# Fitting a nanobody to DksA

The target is DksA, a bacterial transcription factor that binds RNA polymerase: MSPLQLEYFRQQLLQWREDLVEESKQTIENLKDEVRDVGDEAERATRETENSLELRTRDRYRKLISKIDSTLKRVDSGDYGYCVDTGEEIGLDRLSARLTAERTLDAQERWEHLQKQMGD

The starting nanobody is: QVQLVESGGGLVQAGGSLRLSCAASGFTVRSYPMYWYRQAPGKEREWVAAIRPGSGATEYADSVKGRFTISRDNAKNTVYLQMNSLKPEDTAVYYCYVEMFPDYWGQGTQVTVSA

Structure prediction before any mutation:
């Protein structure tokens, strides 16, 4: 990949990270606003379910932001755009179709197949 | 539970248009990169279009630039693919895809373009 292509993808990852941080704040605030009443035992059970949804939502955002940060480190180290399994170039189409891609599509399918053979 | 359901596929003559829909549940389409892929018989699945979270910036494969438009309606939690000037080589099963952890794919919708 050229330095210009690397900078293009760096900016896409940085913009996505920023957008995702802002969206996570808004999403969490909306979840809290929907679960603001305290009442009888039925409402408390509903609130506990919604608190669990909030925690899973926070965890989902954290994992994705962490994946973006890991990908940005690969941009900085010069490893971005090369398959971690084969060392082949991933290709611009694949990277445009998955900014955090670590493998060619074919290598990703092989890796996922091996994970299923391990019983999940 | 994350689910993606494509619709709007069908048979169309070359030069015609179709609009595909991808209804999403279990997540907010605004917050994640959303994509269309396609797979023709006997070929590898290929990327078609992307729409970025938040801003809604779009990108397209060279083979569809100027003919296809990806968009989304956040209120309906739905992503669209407007396909214009269709060619026989656009014949494929079209898949909706979301980049998250883990990734999710729709079941696909068939598009057939007759000569």
């Amino acid at each position: 990949m050229s330095p210009l292509q690397l900078e293009y993808f760096r900016q896409q990852l940085l913009q996505w990270r920023e957008d995702l941080v802002e969206e996570s704040k808004q999403t969490i605030e909306n979840l809290k606003d929907e679960v603001r009443d305290v009442g009888d035992e039925a409402e408390r059970a509903t609130r506990e379910t919604e608190n669990s949804l909030e925690l899973r939502t926070r965890d989902r955002y954290r994992k994705l932001i962490s994946k973006i940060d890991s990908t940005l480190k690969r941009v900085d180290s010069g490893d971005y755009g090369y398959c971690v399994d084969t060392g082949e170039e991933i290709g611009l189409d694949r990277l445009s179709a998955r900014l955090t891609a670590e493998r060619t599509l074919d290598a990703q399918e092989r890796w996922e197949h091996l994970q299923k053979q391990m019983g999940d | 539970q994350v689910q993606l359901v494509e619709s709007g596929g069908g048979l169309v003559q070359a030069g015609g248009s179709l609009r595909l829909s991808c209804a999403a549940s279990g997540f907010t389409v605004r917050s994640y990169p959303m994509y269309w892929y396609r797979q023709a018989p006997g070929k590898e699945r290929e990327w078609v279009a992307a729409i970025r979270p938040g801003s809604g910036a779009t990108e397209y494969a060279d083979s569809v630039k100027g003919r296809f438009t990806i968009s989304r309606d956040n209120a309906k939690n739905t992503v669209y693919l407007q396909m214009n000037s269709l060619k026989p080589e656009d014949t494929a099963v079209y898949y909706c895809y979301v980049e998250m952890f883990p990734d999710y794919w729709g079941q696909g919708t068939q598009v057939t373009v007759s000569a």

The site is mostly helical. DksA offers nonpolar surface at W16, L20, L64, A97 and L99, alongside acidic D19 and E23, basic K63 and K67, and a loop running from R98 to T100. Numbering is sequential along each chain and follows no antibody scheme.

Every structure and outcome here is computed, with nothing measured at the bench. Each round makes substitutions in the working design, the best nanobody so far.

## CDR1 and CDR3 around the target's loop

Q: How does P33W+Y35M affect recognition? The nanobody's P33 rests on target W16, and its Y35 on target A97.

A: Predicted recognition suffers. The variant has no reliable pose, so contacts cannot show which substitution is responsible.

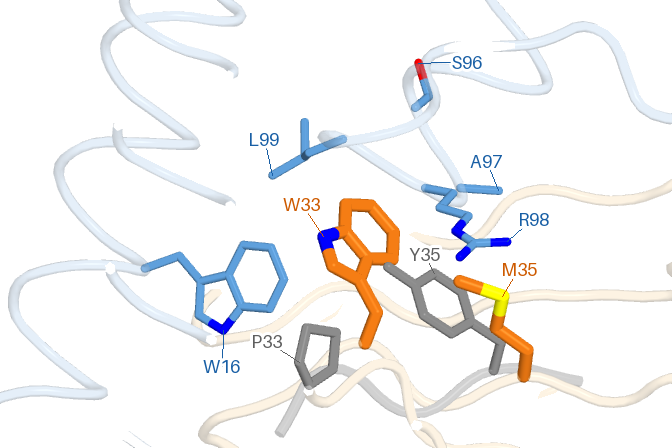
P33W+Y35M near target W16, A97 and L99, with old side chains gray, new ones orange and target residues blue. Each close-up shows one of several predicted models, with close polar atoms joined by dashes; only those that persist from model to model count as bonds in the text.

Q: Would you expect Y35F+F101Y to loosen the hold? Y35 meets target A97, while F101 in CDR3 leans on target K63.

A: Yes, the modelled hold loosens, and the pose is uncertain. One ring loses a hydroxyl and the other gains one, and their effects cannot be separated.

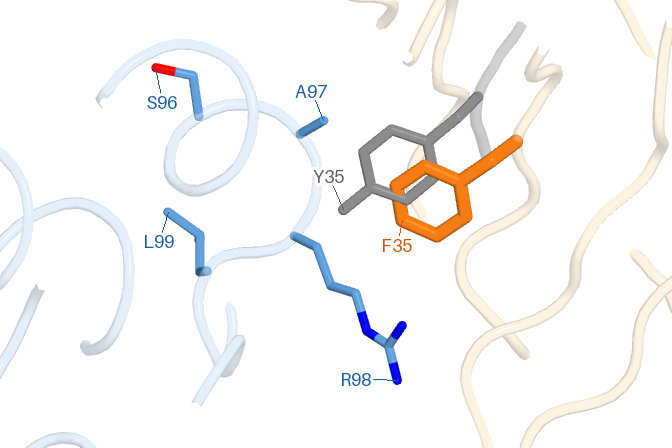
Y35F beside target S96, A97, R98 and L99.

Q: Does P33L+E99T help, hurt or make no difference? P33 touches target W16. E99 lies against target W16 and R98, and hydrogen-bonds to target T100 and the backbone of L99 and T100.

A: It hurts in the prediction, leaving no dependable pose. Threonine may be too short to make glutamate's hydrogen bonds, though losing proline could also matter.

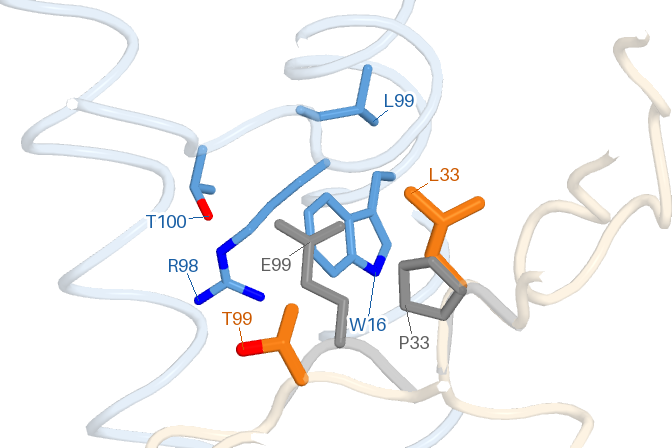
P33L+E99T overlaid on the earlier pose, with target W16, R98, L99 and T100.

Q: What does Y35E alone do to recognition, replacing the ring beside target A97?

A: Computed recognition suffers. There are no trustworthy new contacts to inspect, but a charged carboxylate is plausibly a poor replacement for a ring covering alanine's methyl group.

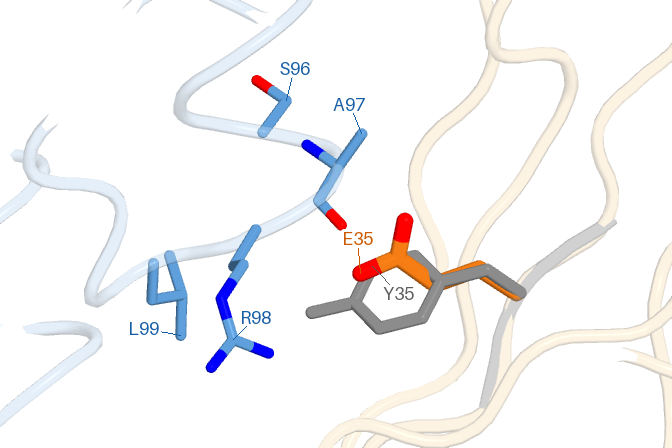
Y35E overlaid on the earlier pose, with target S96 through L99.

Q: Should S31Y+E99D loosen the hold? S31 only grazes target W16, L20, E23 and Y61, while E99 bonds to the target's loop.

A: Yes, it is predicted to loosen, with no clear docking position. Aspartate keeps the charge but is one carbon shorter, so reach may matter at 99. S31Y could contribute too.

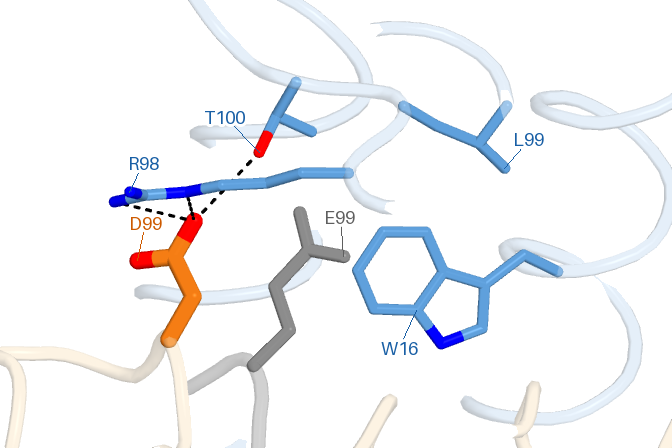
E99D among target W16, R98, L99 and T100.

Q: Rate S31R+Y32W: helps, hurts or neutral? S31 skims the surface near target E23, and Y32 sits against target L64.

A: It hurts, by the computation, and the placement is unresolved. Two larger neighbours might crowd CDR1. The starting sequence remains the working design.

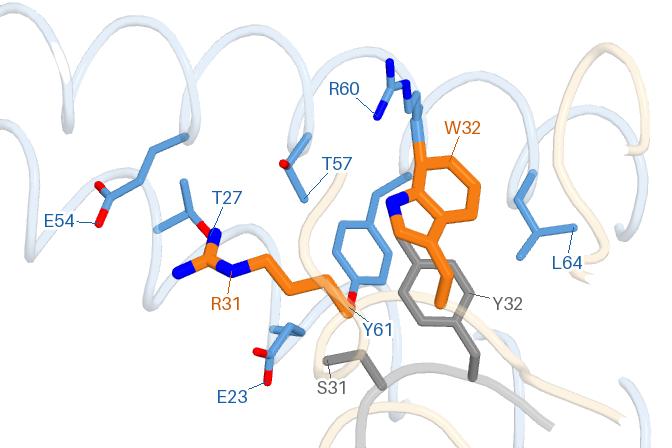
S31R+Y32W facing target E23, R60, Y61 and L64.

## The helical surface and its charged borders

Q: How does recognition respond to F101L, which replaces the ring touching target K63?

A: Predicted recognition improves, and F101L enters the working design. L101 reaches target L64 and K67 as well as K63. Branched leucine probably nests better among the target's leucine and the hydrocarbon stems of its lysines.

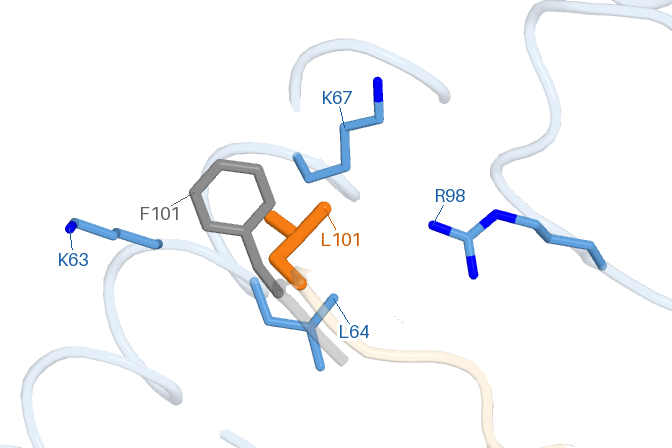
F101L with target K63, L64, K67 and R98.

Q: Would P33E+E59D weaken the grip? P33 lies on target W16, and E59 in CDR2 hydrogen-bonds to target Y8 and S96.

A: Yes, the modelled grip weakens sharply, and no credible pose emerges. A charge beside tryptophan may be costly, and the shorter acid at 59 may miss its partners. Neither is tested alone.

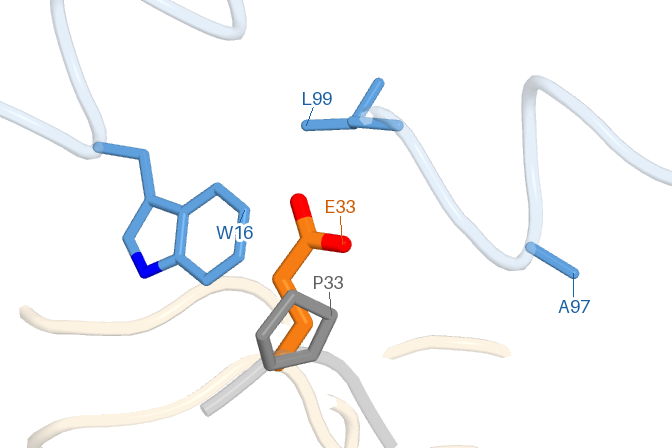
P33E near target W16, A97 and L99.

Q: Is S31V+Y97R helpful, harmful or neutral? S31 now hydrogen-bonds to target E23 and, through its backbone, to target W16. Y97 hydrogen-bonds to target R98.

A: It helps greatly in the prediction, and both substitutions are kept. V31 retains the backbone bond and presses against target L20 and E23. R97 bonds to the backbone of target A97, a residue the nanobody's Y37 stops contacting. Elsewhere, R30 gains a salt bridge to target E23, and Y32 meets target Y61.

Added packing and the new backbone bond may outweigh the repulsion from placing R97 near target R98, but neither substitution can claim the gain alone.

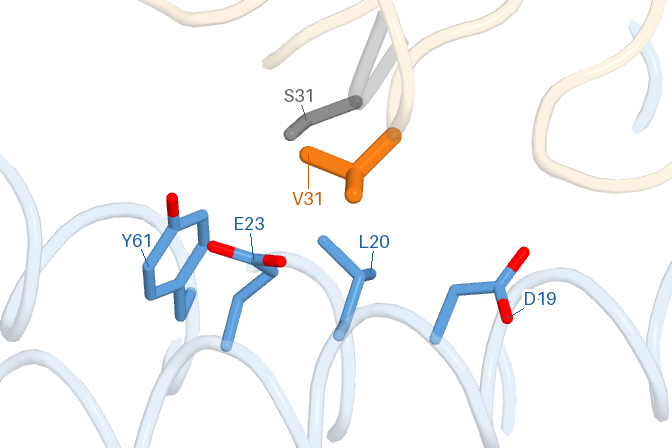
S31V beside target D19, L20, E23 and Y61.

Q: What happens to recognition with S55E+D103E? S55 has no lasting target contact, while D103 forms a salt bridge with target R98.

A: Computed recognition improves, so both carry forward. E103 keeps the salt bridge, and E55 still lacks a steady partner. The nanobody's T28, Y32 and R52 gain contacts with target E23, L20 and Q12, respectively, while Y32 leaves target Y61 and M100 leaves target R60. A longer acid may let the nanobody settle differently, though the contacts give no definite explanation.

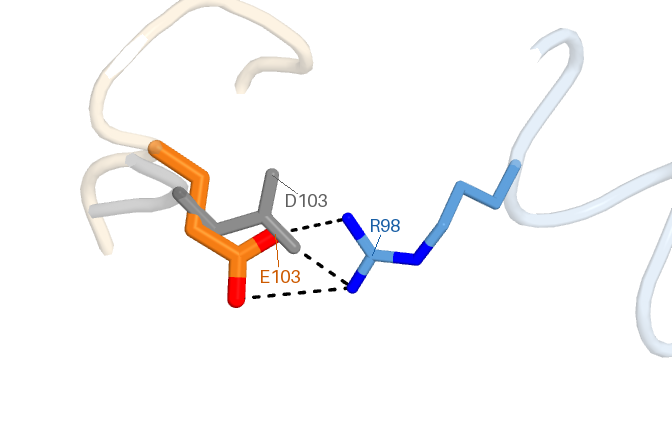
D103E next to target R98.

## The CDR1 side of the site, and its neighbours

Q: Would you expect V31Y to loosen the hold? V31 touches target D19 and E23, and its backbone bonds to target W16.

A: No, the predicted hold is about the same, and valine stays. Y31 makes the same contacts, while Y32 replaces T28 in bonding to target E23. The position seems to have room, and a backbone bond needs no particular side chain.

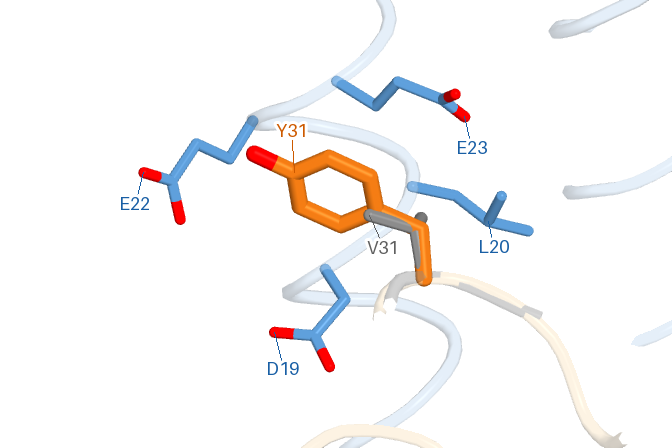
V31Y with target D19, L20, E22 and E23.

Q: How would you rate R30P+E99K? R30 now just brushes target D19, while E99 contacts target W16 and R98 through T100.

A: It hurts badly in the model, which finds no convincing pose. Lysine cannot accept the hydrogen bonds glutamate does and would bring positive charge near target R98. That is a likely cost, although proline may also distort CDR1.

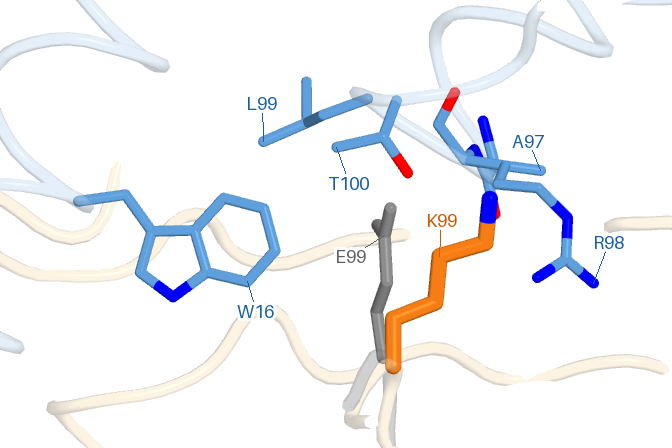
E99K overlaid on the earlier pose, with target W16 and A97 through T100.

Q: How does V31K+P33Y change recognition? V31 contacts target W16, D19 and E23, and P33 sits against target W16 and L99.

A: Predicted recognition suffers heavily, and the pose is unreliable. Lysine would seem to suit the nearby acids, but tyrosine may be too bulky for proline's place. Each replacement of P33 has come with another substitution, so this remains an inference.

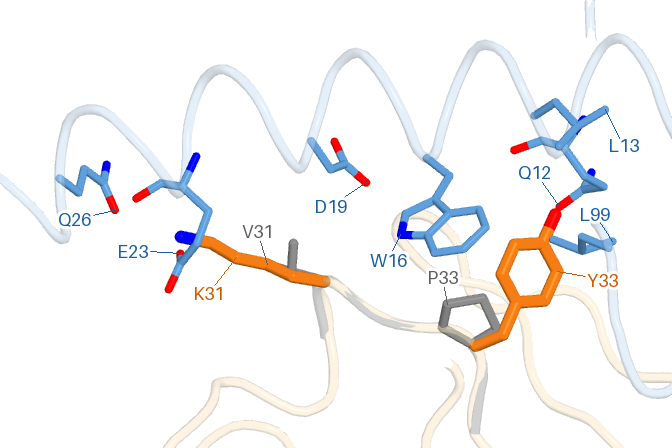
V31K+P33Y overlaid on the earlier pose, near target W16, D19, E23 and L99.

## Where the loops meet the helices

Q: Does Y32N+R52N loosen the hold? Y32 covers target L20 and L64. R52 lies along target Q12, S96 and L99, hydrogen-bonding to target Y8 and the S96 backbone.

A: Yes, the computed hold is far looser. N32 scarcely reaches target W16, Y61 and L64, and N52 makes only a hydrogen bond to target Q12. E99 also loses its packing against target L99. The short, polar side chains probably leave too much surface uncovered.

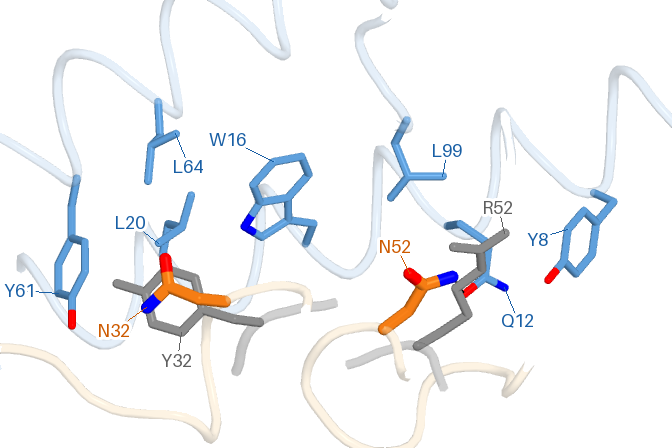
Y32N+R52N with target Y8, Q12, W16, L20, L64 and L99.

Q: Rate L101F: helps, hurts or neutral? L101 currently touches target K63 and L64.

A: It hurts the prediction severely. F101 touches the same residues, while E99 loses packing against target L99. The contacts hardly explain so large a drop, but the direction agrees with the earlier preference for leucine.

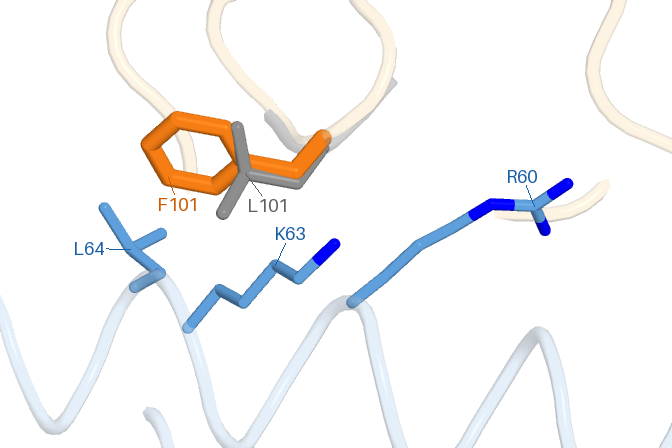
L101F near target R60, K63 and L64, with the old binder overlaid on the new pose.

Q: What is the effect of Y32L+P53M on recognition? Y32 rests on target L20 and L64, and P53 on target W16.

A: Modelled recognition suffers. L32 shifts to target W16 and Y61, and M53 still meets target W16. CDR2 loses G54's backbone bond to target D19, along with packing against target Y8 and Q12. Proline may help shape that loop, though the missing ring at 32 could matter as much.

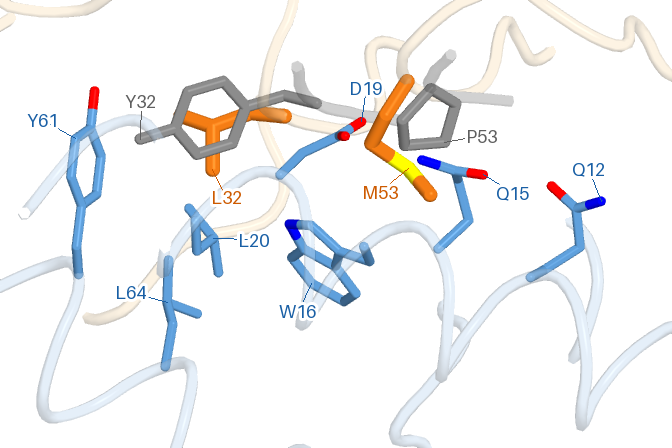
Y32L+P53M among target W16, D19, L20, Y61 and L64.

## Around the target's S96 to T100

Q: Would you expect Y35F+R52Y to loosen the hold? Y35 touches target A97, and R52 contacts target Y8, Q12, S96 and L99.

A: No, the predicted hold tightens, and both join the working design. F35 still covers target A97. Y52 keeps arginine's packing and its bond to the target's S96 backbone, trading the hydrogen bond with target Y8 for packing against it. A ring with a hydroxyl plausibly suits this mixed surface. Y35F has now appeared in both a losing and a winning pair, so its own effect is unknown.

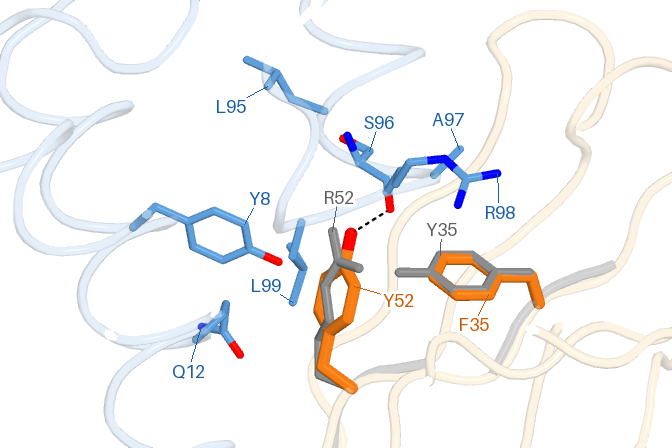
Y35F+R52Y with target Y8, Q12, S96, A97 and L99.

Q: Does E99I+M100L help, hurt or change nothing? E99 hydrogen-bonds to target L99 and T100, while M100 has only a glancing contact with target L64.

A: It hurts greatly in the prediction, with no secure pose. Isoleucine's side chain cannot hydrogen-bond to the target's loop, a likely cause, although M100L is not ruled out.

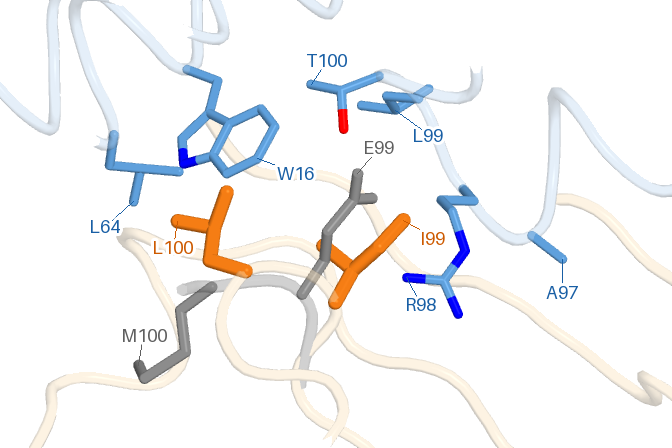
E99I+M100L overlaid on the earlier pose, with target W16, L64 and A97 through T100.

## The whole interface

The best design carries S31V+Y35F+R52Y+S55E+Y97R+F101L+D103E. It is predicted to be far better than the start, with a confidently modelled interface.

Its sequence is: QVQLVESGGGLVQAGGSLRLSCAASGFTVRVYPMFWYRQAPGKEREWVAAIYPGEGATEYADSVKGRFTISRDNAKNTVYLQMNSLKPEDTAVYYCRVEMLPEYWGQGTQVTVSA

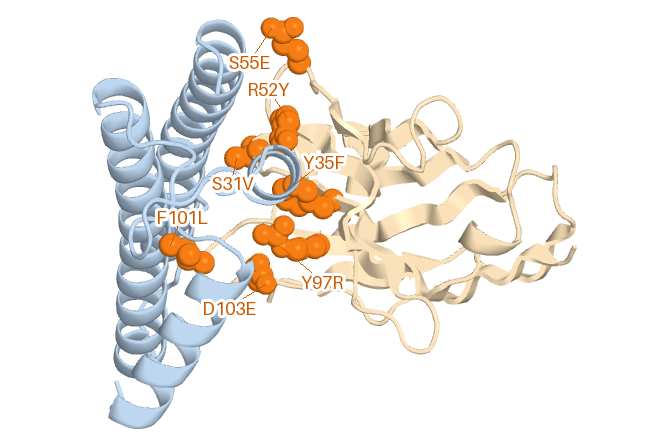
The final complex, with DksA pale blue, the nanobody pale orange and side chains that differ from the start as orange spheres.

What does DksA want from a binder? Around its loop, the predictions favor polar groups with reach: nanobody E99 bonding to target L99 and T100, E103 pairing with target R98, and R97 bonding to the target's A97 backbone.

On the nonpolar surfaces, they favor a close fit. The nanobody's compact P33 and P53 sit on target W16, and its V31 meets target L20, though tyrosine does about as well at 31. Aromatic rings cover much of the rest: Y32 on target L20 and L64, F35 and W47 on target A97, and Y52 across target Y8, Q12 and L99. Leucine at 101, against target K63, L64 and K67, is the best-supported choice, having beaten phenylalanine in both directions.

The predictions disfavor an acid at nanobody position 35. They also argue against replacing E99 or P33 and against shrinking both 32 and 52, although those warnings rest on paired substitutions.